Researcher: A tryptophan on a beta strand marks this site, with an arginine-bearing helix nearby. The target is the beta-ketoacyl-[acyl-carrier-protein] synthase III C-terminal domain-containing protein from bacteria.

Target: MAGREVFKNAVRTMAQAASRALERAGLTADQVDLLVPHQANIRIIEATASHAHIPMERVYVNVDRYGNTSSASIPVALDEARRTGRLQSGMNVLLVTFGAGFTWGAAVLTW

Starting minibinder: MIKINPKNPPLQPPADMFLEAIEPSRKFSDKVFIIVPSADGSEIYIRVRITKDGKFEVTLEEEKQ

Backbone model:
């Protein structure tokens, strides 16, 4: 099945982008307080965290409450995390996405 | 500051998603670094600085050849 190979390449690409974003910010993976992935299925989220070297307890997951919909985007997850106290001032946040057409992106910010 | 090459802009779906996430009403420090692909497959580095009055200062960089 070709989808497995595409999945592996996408996760690797996201992890590399995440690493470069952290390097630009002067941070290491262990300094990431919260990883906010694009809220796909849990298997994608777990693979993303593993390749980014972030333990799952620091990964924000809300896909099991909202399902995999466009409303579960990164802005929605960030707003929810802020309102619930999971995301607080001074935290280093890593954002990663994997989209249609095998697009990708990563961002690092300090809240 | 490197100006955007209009022939090789960042791909919009991932760039737009991150830019929306850092909207000025959300208070971020000036440490916002974004990496997205461009249409030709190169990496575009976007540095965003949010001023105290909530305005964006955006710098776009391509990886040097």
């Amino acid at each position: 099945m070709a989808g497995r190979e595409v999945f592996k390449n996408a996760v690797r690409t996201m992890a590399q982008a995440a690493s470069r974003a952290l390097e630009r910010a002067g941070l290491t993976a262990d300094q990431v307080d919260l990883l906010v992935p694009h809220q796909a299925n849990i298997r994608i989220i777990e693979a993303t965290a593993s390749h980014a070297h972030i333990p799952m307890e620091r990964v924000y997951v809300n896909v099991d409450r909202y399902g995999n919909t466009s409303s579960a985007s990164i802005p929605v997850a960030l707003d929810e995390a802020r309102r619930t106290g999971r995301l607080q001032s001074g935290m280093n946040v890593l954002l990663v996405t994997f989209g249609a057409g095998f697009t990708w992106g990563a961002a690092v910010l300090t809240w | 500051m490197i100006k955007i090459n209009p022939k090789n802009p960042p791909l919009q779906p991932p760039a737009d998603m991150f830019l929306e996430a850092i909207e000025p009403s959300r208070k971020f420090s000036d440490k916002v670094f974004i990496i997205v692909p461009s249409a030709d497959g190169s990496e575009i580095y976007i540095r965003v600085r949010i001023t105290k009055d909530g305005k964006f200062e955006v710098t776009l960089e391509e990886e040097k050849q």

Modeller: That tryptophan is the target's W104. The binder pairs its first strand with the target's sheet and lays a helix against it. All structures and binding effects here are computed, not measured, and may be mistaken. Each mutant is compared with the template, the best design so far.

Researcher: Take L11K, written L11->K, with R26->E, F33->Y and I35->E. L11 grazes the target's T103 and R26 has no steady partner. On the first strand, F33 touches the target's R24 and A25, and I35 its R20, A21 and W104. Help or hurt?

Modeller: Hurt, badly, in the prediction. No reliable pose emerges. Putting charge into I35's snug position may be costly, but four edits share the blame.

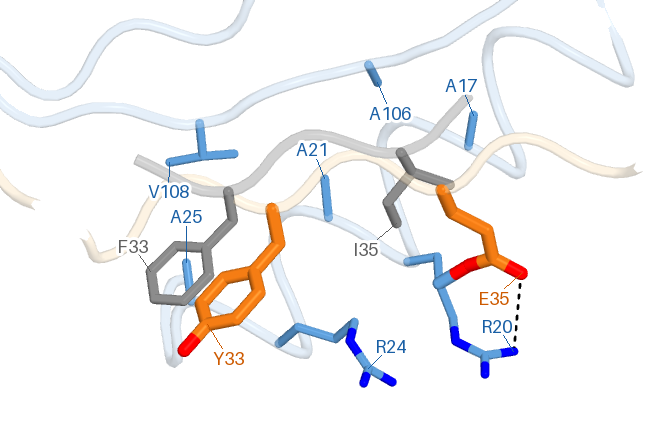
I35->E and F33->Y near the target's R20, A21, R24 and A25, with old side chains gray, new ones orange and target residues blue. In every panel, a dashed line is a polar contact in that particular model; the text follows the consensus of the predictions, so the two can differ.

Researcher: Sort F33->H alone, beside the target's R24 and A25: stronger, weaker or unchanged?

Modeller: Predicted stronger, so it becomes the template. Histidine keeps both contacts and the backbone hydrogen bond to the target's V108. A smaller, more polar ring may suit the arginine's surroundings.

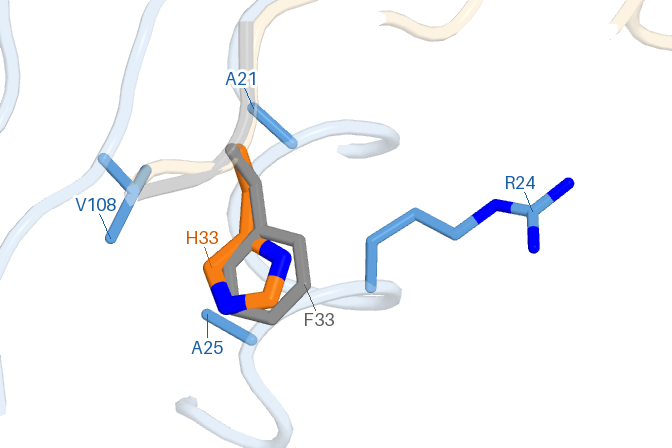
F33->H beside the target's R24, A25 and V108.

Researcher: Does P14->S with H33->Y outperform the template? Helix residue P14 brushes the target's W104, and H33 meets its R24 and A25.

Modeller: No, it is predicted to underperform. Serine hydrogen-bonds to W104's backbone and tyrosine keeps histidine's contacts, while the binder's M17 leaves the target's T97. The larger ring may fit less well, though neither edit is isolated.

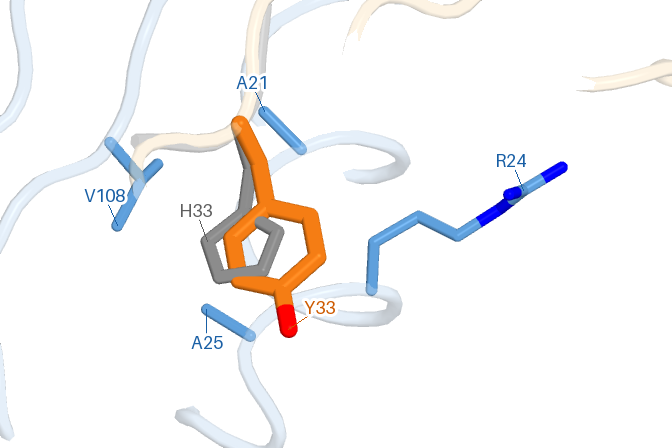
H33->Y beside the target's R24, A25 and V108.

Researcher: Imagine P14->L, S25->F, F28->Y and P37->E. P14 grazes and P37 rests on the target's W104; S25 and F28 touch its W111. How would affinity compare?

Modeller: Modelled affinity is higher, and all four carry forward. L14 covers the target's G99, T103 and W104, and F25 its L78, D79, R82 and W111, while Y28 only grazes T110. E37 forms a salt bridge with the target's R20 and hydrogen-bonds to W104, including backbone to backbone, which proline's nitrogen cannot donate to. Fuller packing and longer strand pairing probably both contribute.

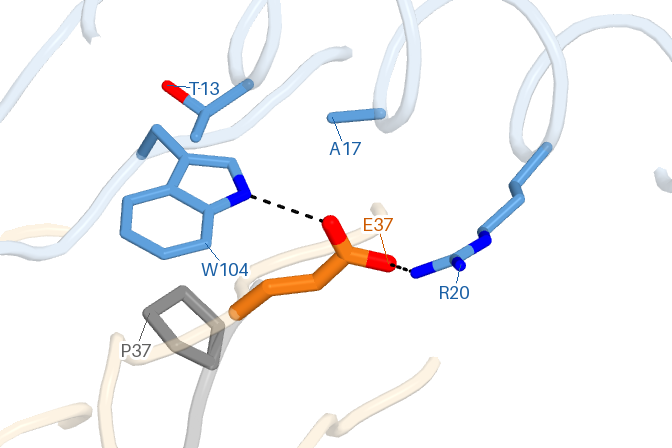
P37->E near the target's A17, R20 and W104.

Researcher: Would H33->V, replacing the ring against the target's R24 and A25, help or hurt?

Modeller: It is expected to hurt. Valine keeps A25 and the backbone bond but loses R24, perhaps because it is too short to lie along the arginine.

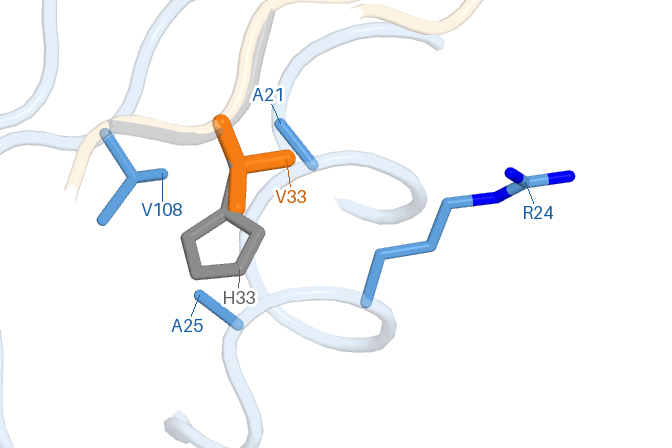
H33->V beside the target's R24, A25 and V108.

Researcher: Y45, on the binder's second strand, leans on the target's R24. Is Y45->I stronger, weaker or unchanged?

Modeller: Predicted weaker. Isoleucine still touches R24, so that contact alone explains little. A flat aromatic ring may be the better partner for arginine.

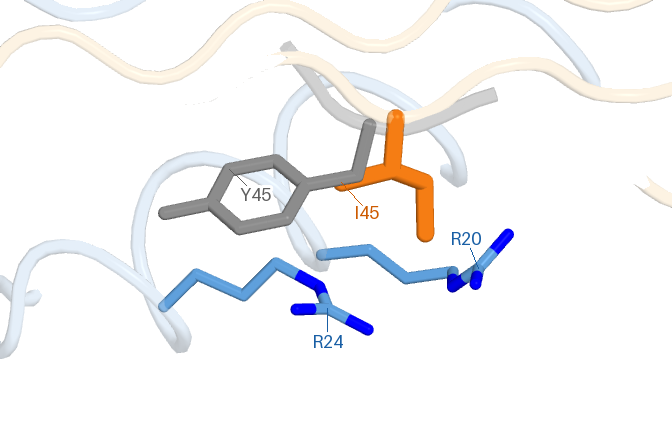
Y45->I near the target's R20 and R24.

Researcher: Does H33->M with E37->M beat the template? H33 meets the target's R24 and A25; E37 bonds to its R20 and W104.

Modeller: No, it falls behind in the prediction. The pose shifts, with M33 moving to the target's A107 and M37 just brushing W104 and G105. Losing the salt bridge and backbone bonds plausibly loosens the strand.

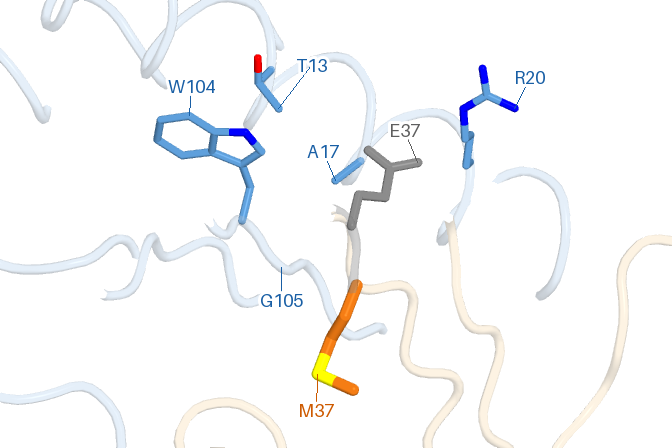
E37->M near the target's R20, W104 and G105.

Researcher: Consider S29->T, I34->Y and E43->Y. Loop residue S29 hydrogen-bonds to the target's T110, I34 sits on its A107, and E43 pairs with its R20. What happens to affinity?

Modeller: Computed affinity is much lower. T29 loses serine's hydrogen bonds, Y43 loses the salt bridge, and Y34 stays on A107. The missing charge or added bulk could be responsible, but the edits cannot be separated.

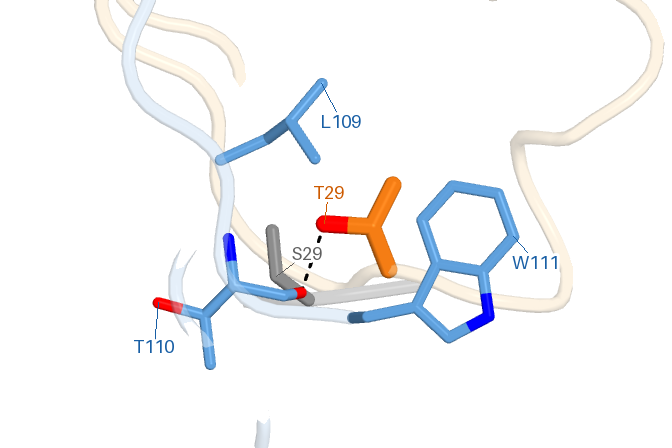
S29->T near the target's L109, T110 and W111.

Researcher: On the binder's helix, F18 spans the target's L95, T97 and G105 through A107, and A21 touches its P75. Would F18->V with A21->N help or hurt?

Modeller: Hurt severely, the prediction says, leaving no dependable pose. Small sheet residues leave room for a large ring, which valine probably cannot fill. Asparagine also brings polarity to a nonpolar contact.

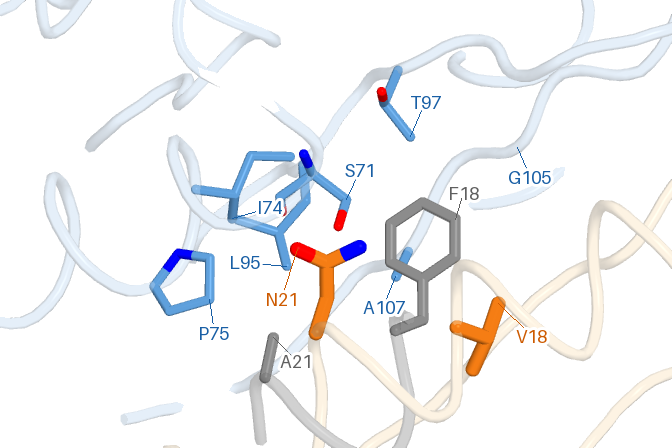
F18->V and A21->N near the target's P75, L95, T97, G105 and A107.

Researcher: Helix residue L11 hardly reaches the target's T103. Is L11->Q stronger, weaker or unchanged?

Modeller: Predicted weaker. Glutamine grazes T103 just as lightly, and the binder's E37 lies less closely against the target's R20. The local contacts offer no clear explanation.

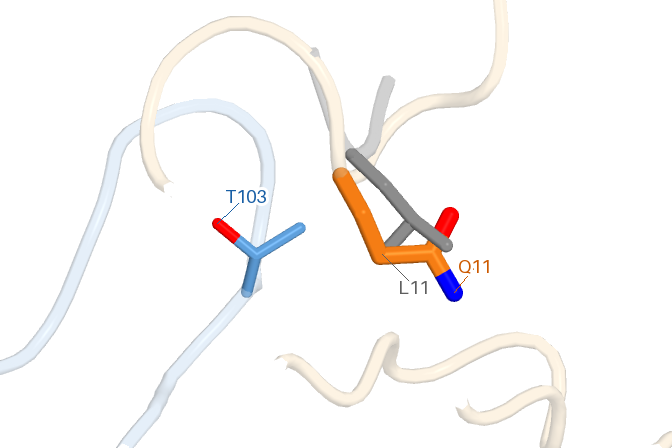
L11->Q beside the target's T103.

Researcher: Does F18->M, H33->V and E37->Y outperform the template? F18 covers the target's sheet, H33 meets its R24 and A25, and E37 bonds to its R20 and W104.

Modeller: No, it is predicted to fall far short. M18 loses the target's L95, and Y37 keeps the backbone bond but neither the salt bridge nor the other W104 hydrogen bond. V33 does reach R24 here, yet was unfavorable alone. The costs may add up.

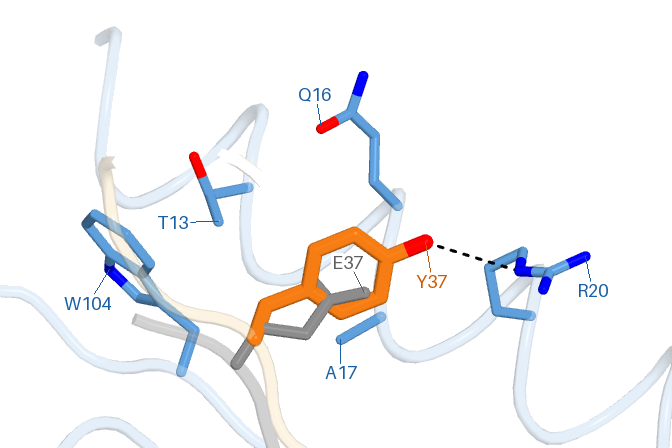
E37->Y near the target's A17, R20 and W104.

Researcher: Imagine only M17->Y, where the helix touches the target's I74 and P75. How would affinity compare?

Modeller: Predicted affinity is comparable, so the template stays. Tyrosine keeps I74 and trades P75 for T97, apparently an even exchange.

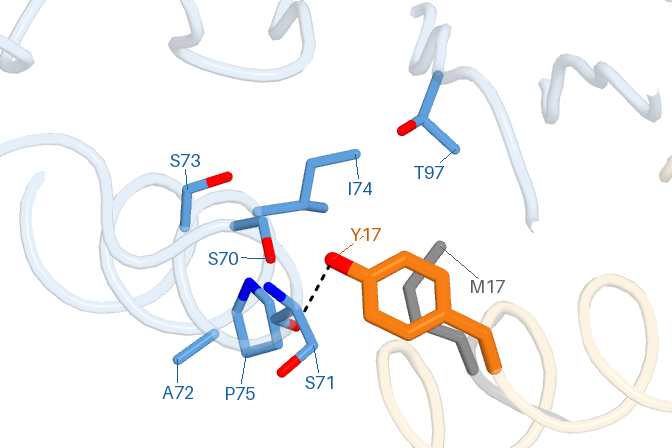
M17->Y near the target's I74, P75 and T97.

Researcher: Would I22->E, F25->N and H33->F help or hurt? I22 grazes the target's L109, F25 covers its L78, D79, R82 and W111, and H33 meets its R24 and A25.

Modeller: Hurt greatly, as modelled, with no trustworthy pose. Two polar replacements probably spoil the helix's hydrophobic face, and position 33 reverts to a residue that already fared worse than histidine.

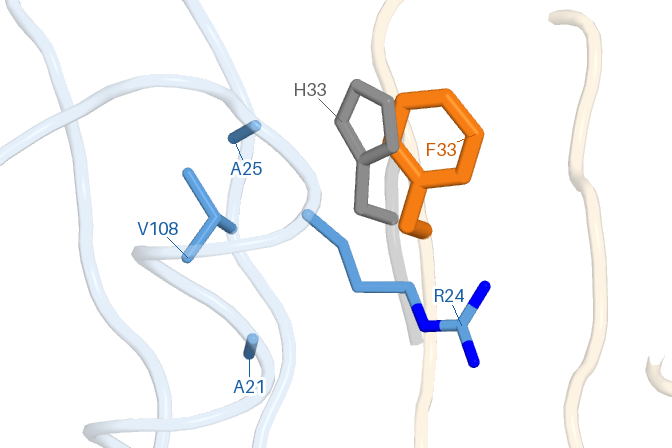
H33->F beside the target's R24, A25 and V108.

Researcher: Sort P10->H, P24->Q and V32->A: stronger, weaker or unchanged? P10 brushes the target's T103, P24 has no steady partner, and V32 rests on its L109.

Modeller: Predicted stronger, and this is the new template. H10 grazes T103, Q24 grazes the target's P75, and A32 keeps L109. The binder's F25 gains P75, and Y28 hydrogen-bonds to the target's R82. Removing prolines may let the helix settle better, though no edit is isolated.

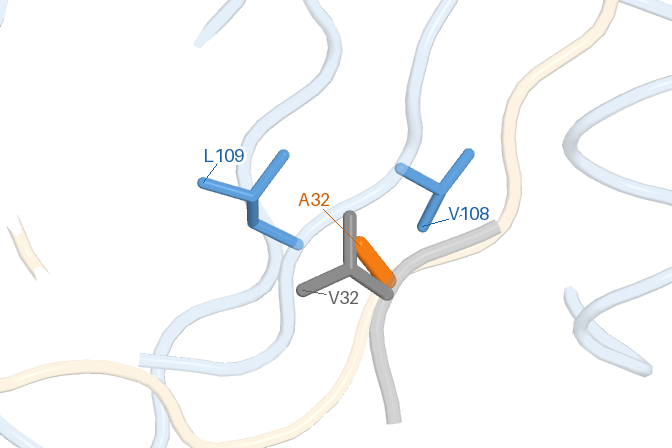
V32->A beside the target's V108 and L109.

Researcher: Does S29->I with A39->G improve on that? In the binder's loops, S29 touches the target's L109 and W111 and hydrogen-bonds to T110; A39 touches its W104 and bonds to F102's backbone.

Modeller: Yes, it is predicted to, and both carry forward. I29 rests on W111 without the hydrogen bond, while the binder's D30 picks up T110. G39 keeps the F102 bond but leaves W104. Hydrophobic contact or a more flexible turn could explain the gain.

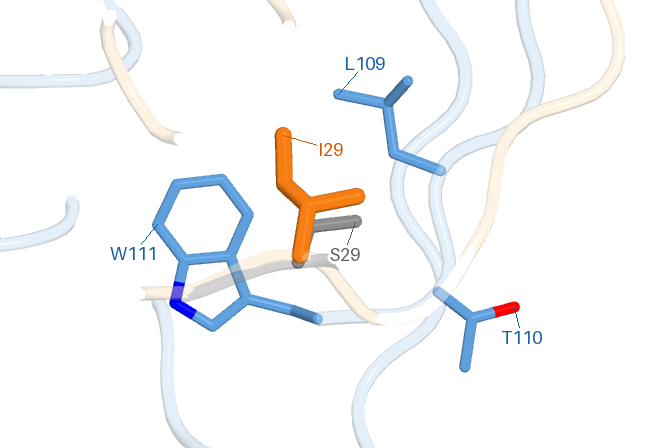
S29->I near the target's L109, T110 and W111.

Researcher: Imagine I35->T with E61->A. I35 lies against the target's A17, R20 and A21, and third-strand E61 forms a salt bridge with its R24. How would affinity compare?

Modeller: Roughly unchanged in the prediction, so the template stands. A61 loses contact, but T35 keeps A17 and hydrogen-bonds to R24, which also pairs with the binder's E43. These new partners may compensate.

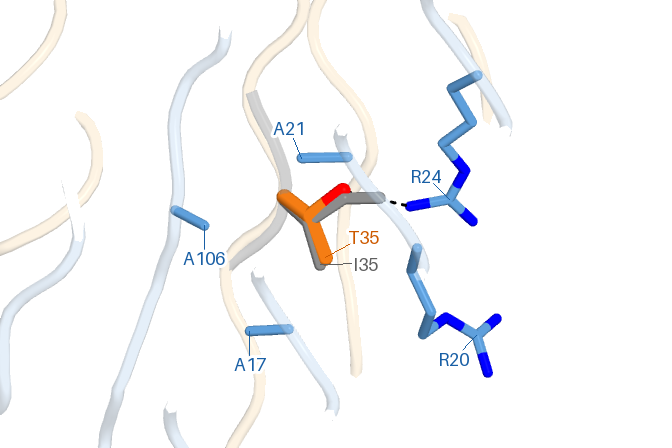
I35->T near the target's A17, R20, A21 and R24.

Researcher: Would M17->L, I34->Q, E37->Q and E63->R help or hurt? M17 touches the target's I74, I34 its A107, and E37 its R20 and W104; E63 has no steady contact.

Modeller: They are expected to hurt heavily, and no convincing pose appears. Removing negative charge from a binder facing arginines is one suspect; making position 34 polar is another.

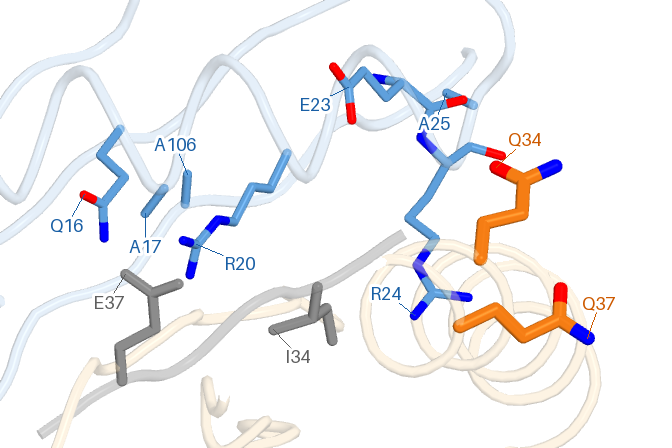
E37->Q and I34->Q, laid onto the earlier design's pose, near the target's R20, R24 and A106.

Researcher: Sort I29->P, I34->F and E37->W: stronger, weaker or unchanged? I29 rests on the target's W111, I34 on its A107, and E37 bonds to its R20 and W104.

Modeller: Predicted far weaker. P29 loses contact and F34 stays on A107. W37 touches R20 and keeps the backbone bond, but bulk probably cannot replace glutamate's salt bridge and side-chain hydrogen bond.

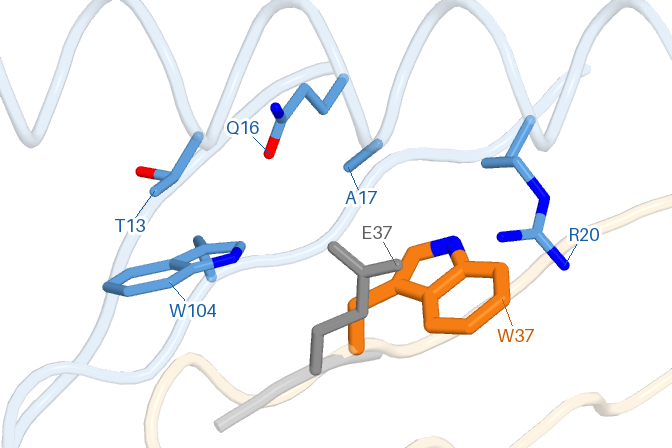
E37->W near the target's A17, R20 and W104.

Researcher: Which design comes out best?

Modeller: The template completed by S29->I and A39->G, predicted to bind far better than the start, with a confidently modelled interface: MIKINPKNPHLQPLADMFLEAIEQFRKYIDKAHIIVESGDGSEIYIRVRITKDGKFEVTLEEEKQ

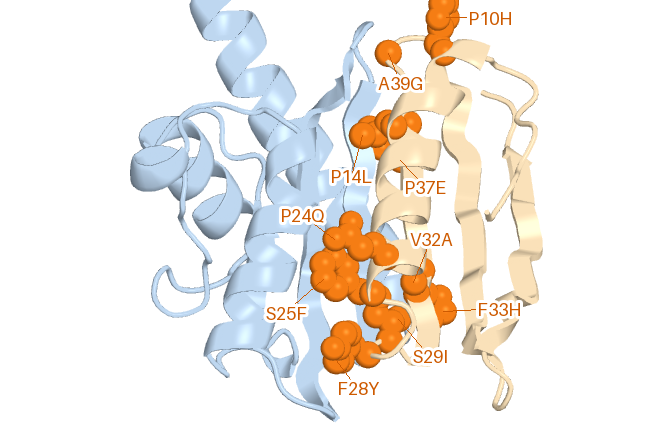
The whole final complex, target pale blue and binder pale orange, with side chains changed from the start as orange spheres.

Researcher: What does this target want from a binder?

Modeller: The predictions favor a strand paired along the target's W104, A106, V108 and T110, beside a hydrophobic helix face. On the binder, that means L14 by the target's W104, F18 over its small sheet residues, and F25 and I29 by its W111. Toward the target's R20 and R24, they favor acidic E37 and E43, histidine at 33 and aromatic Y45. Position 17 tolerates tyrosine, and T35 is tolerated alongside A61.

They disfavor valine at 33, isoleucine at 45 and glutamine at 11. On less direct evidence from combined edits, they also argue against shrinking F18, making the helix face polar, replacing I34 or removing the charge at 37.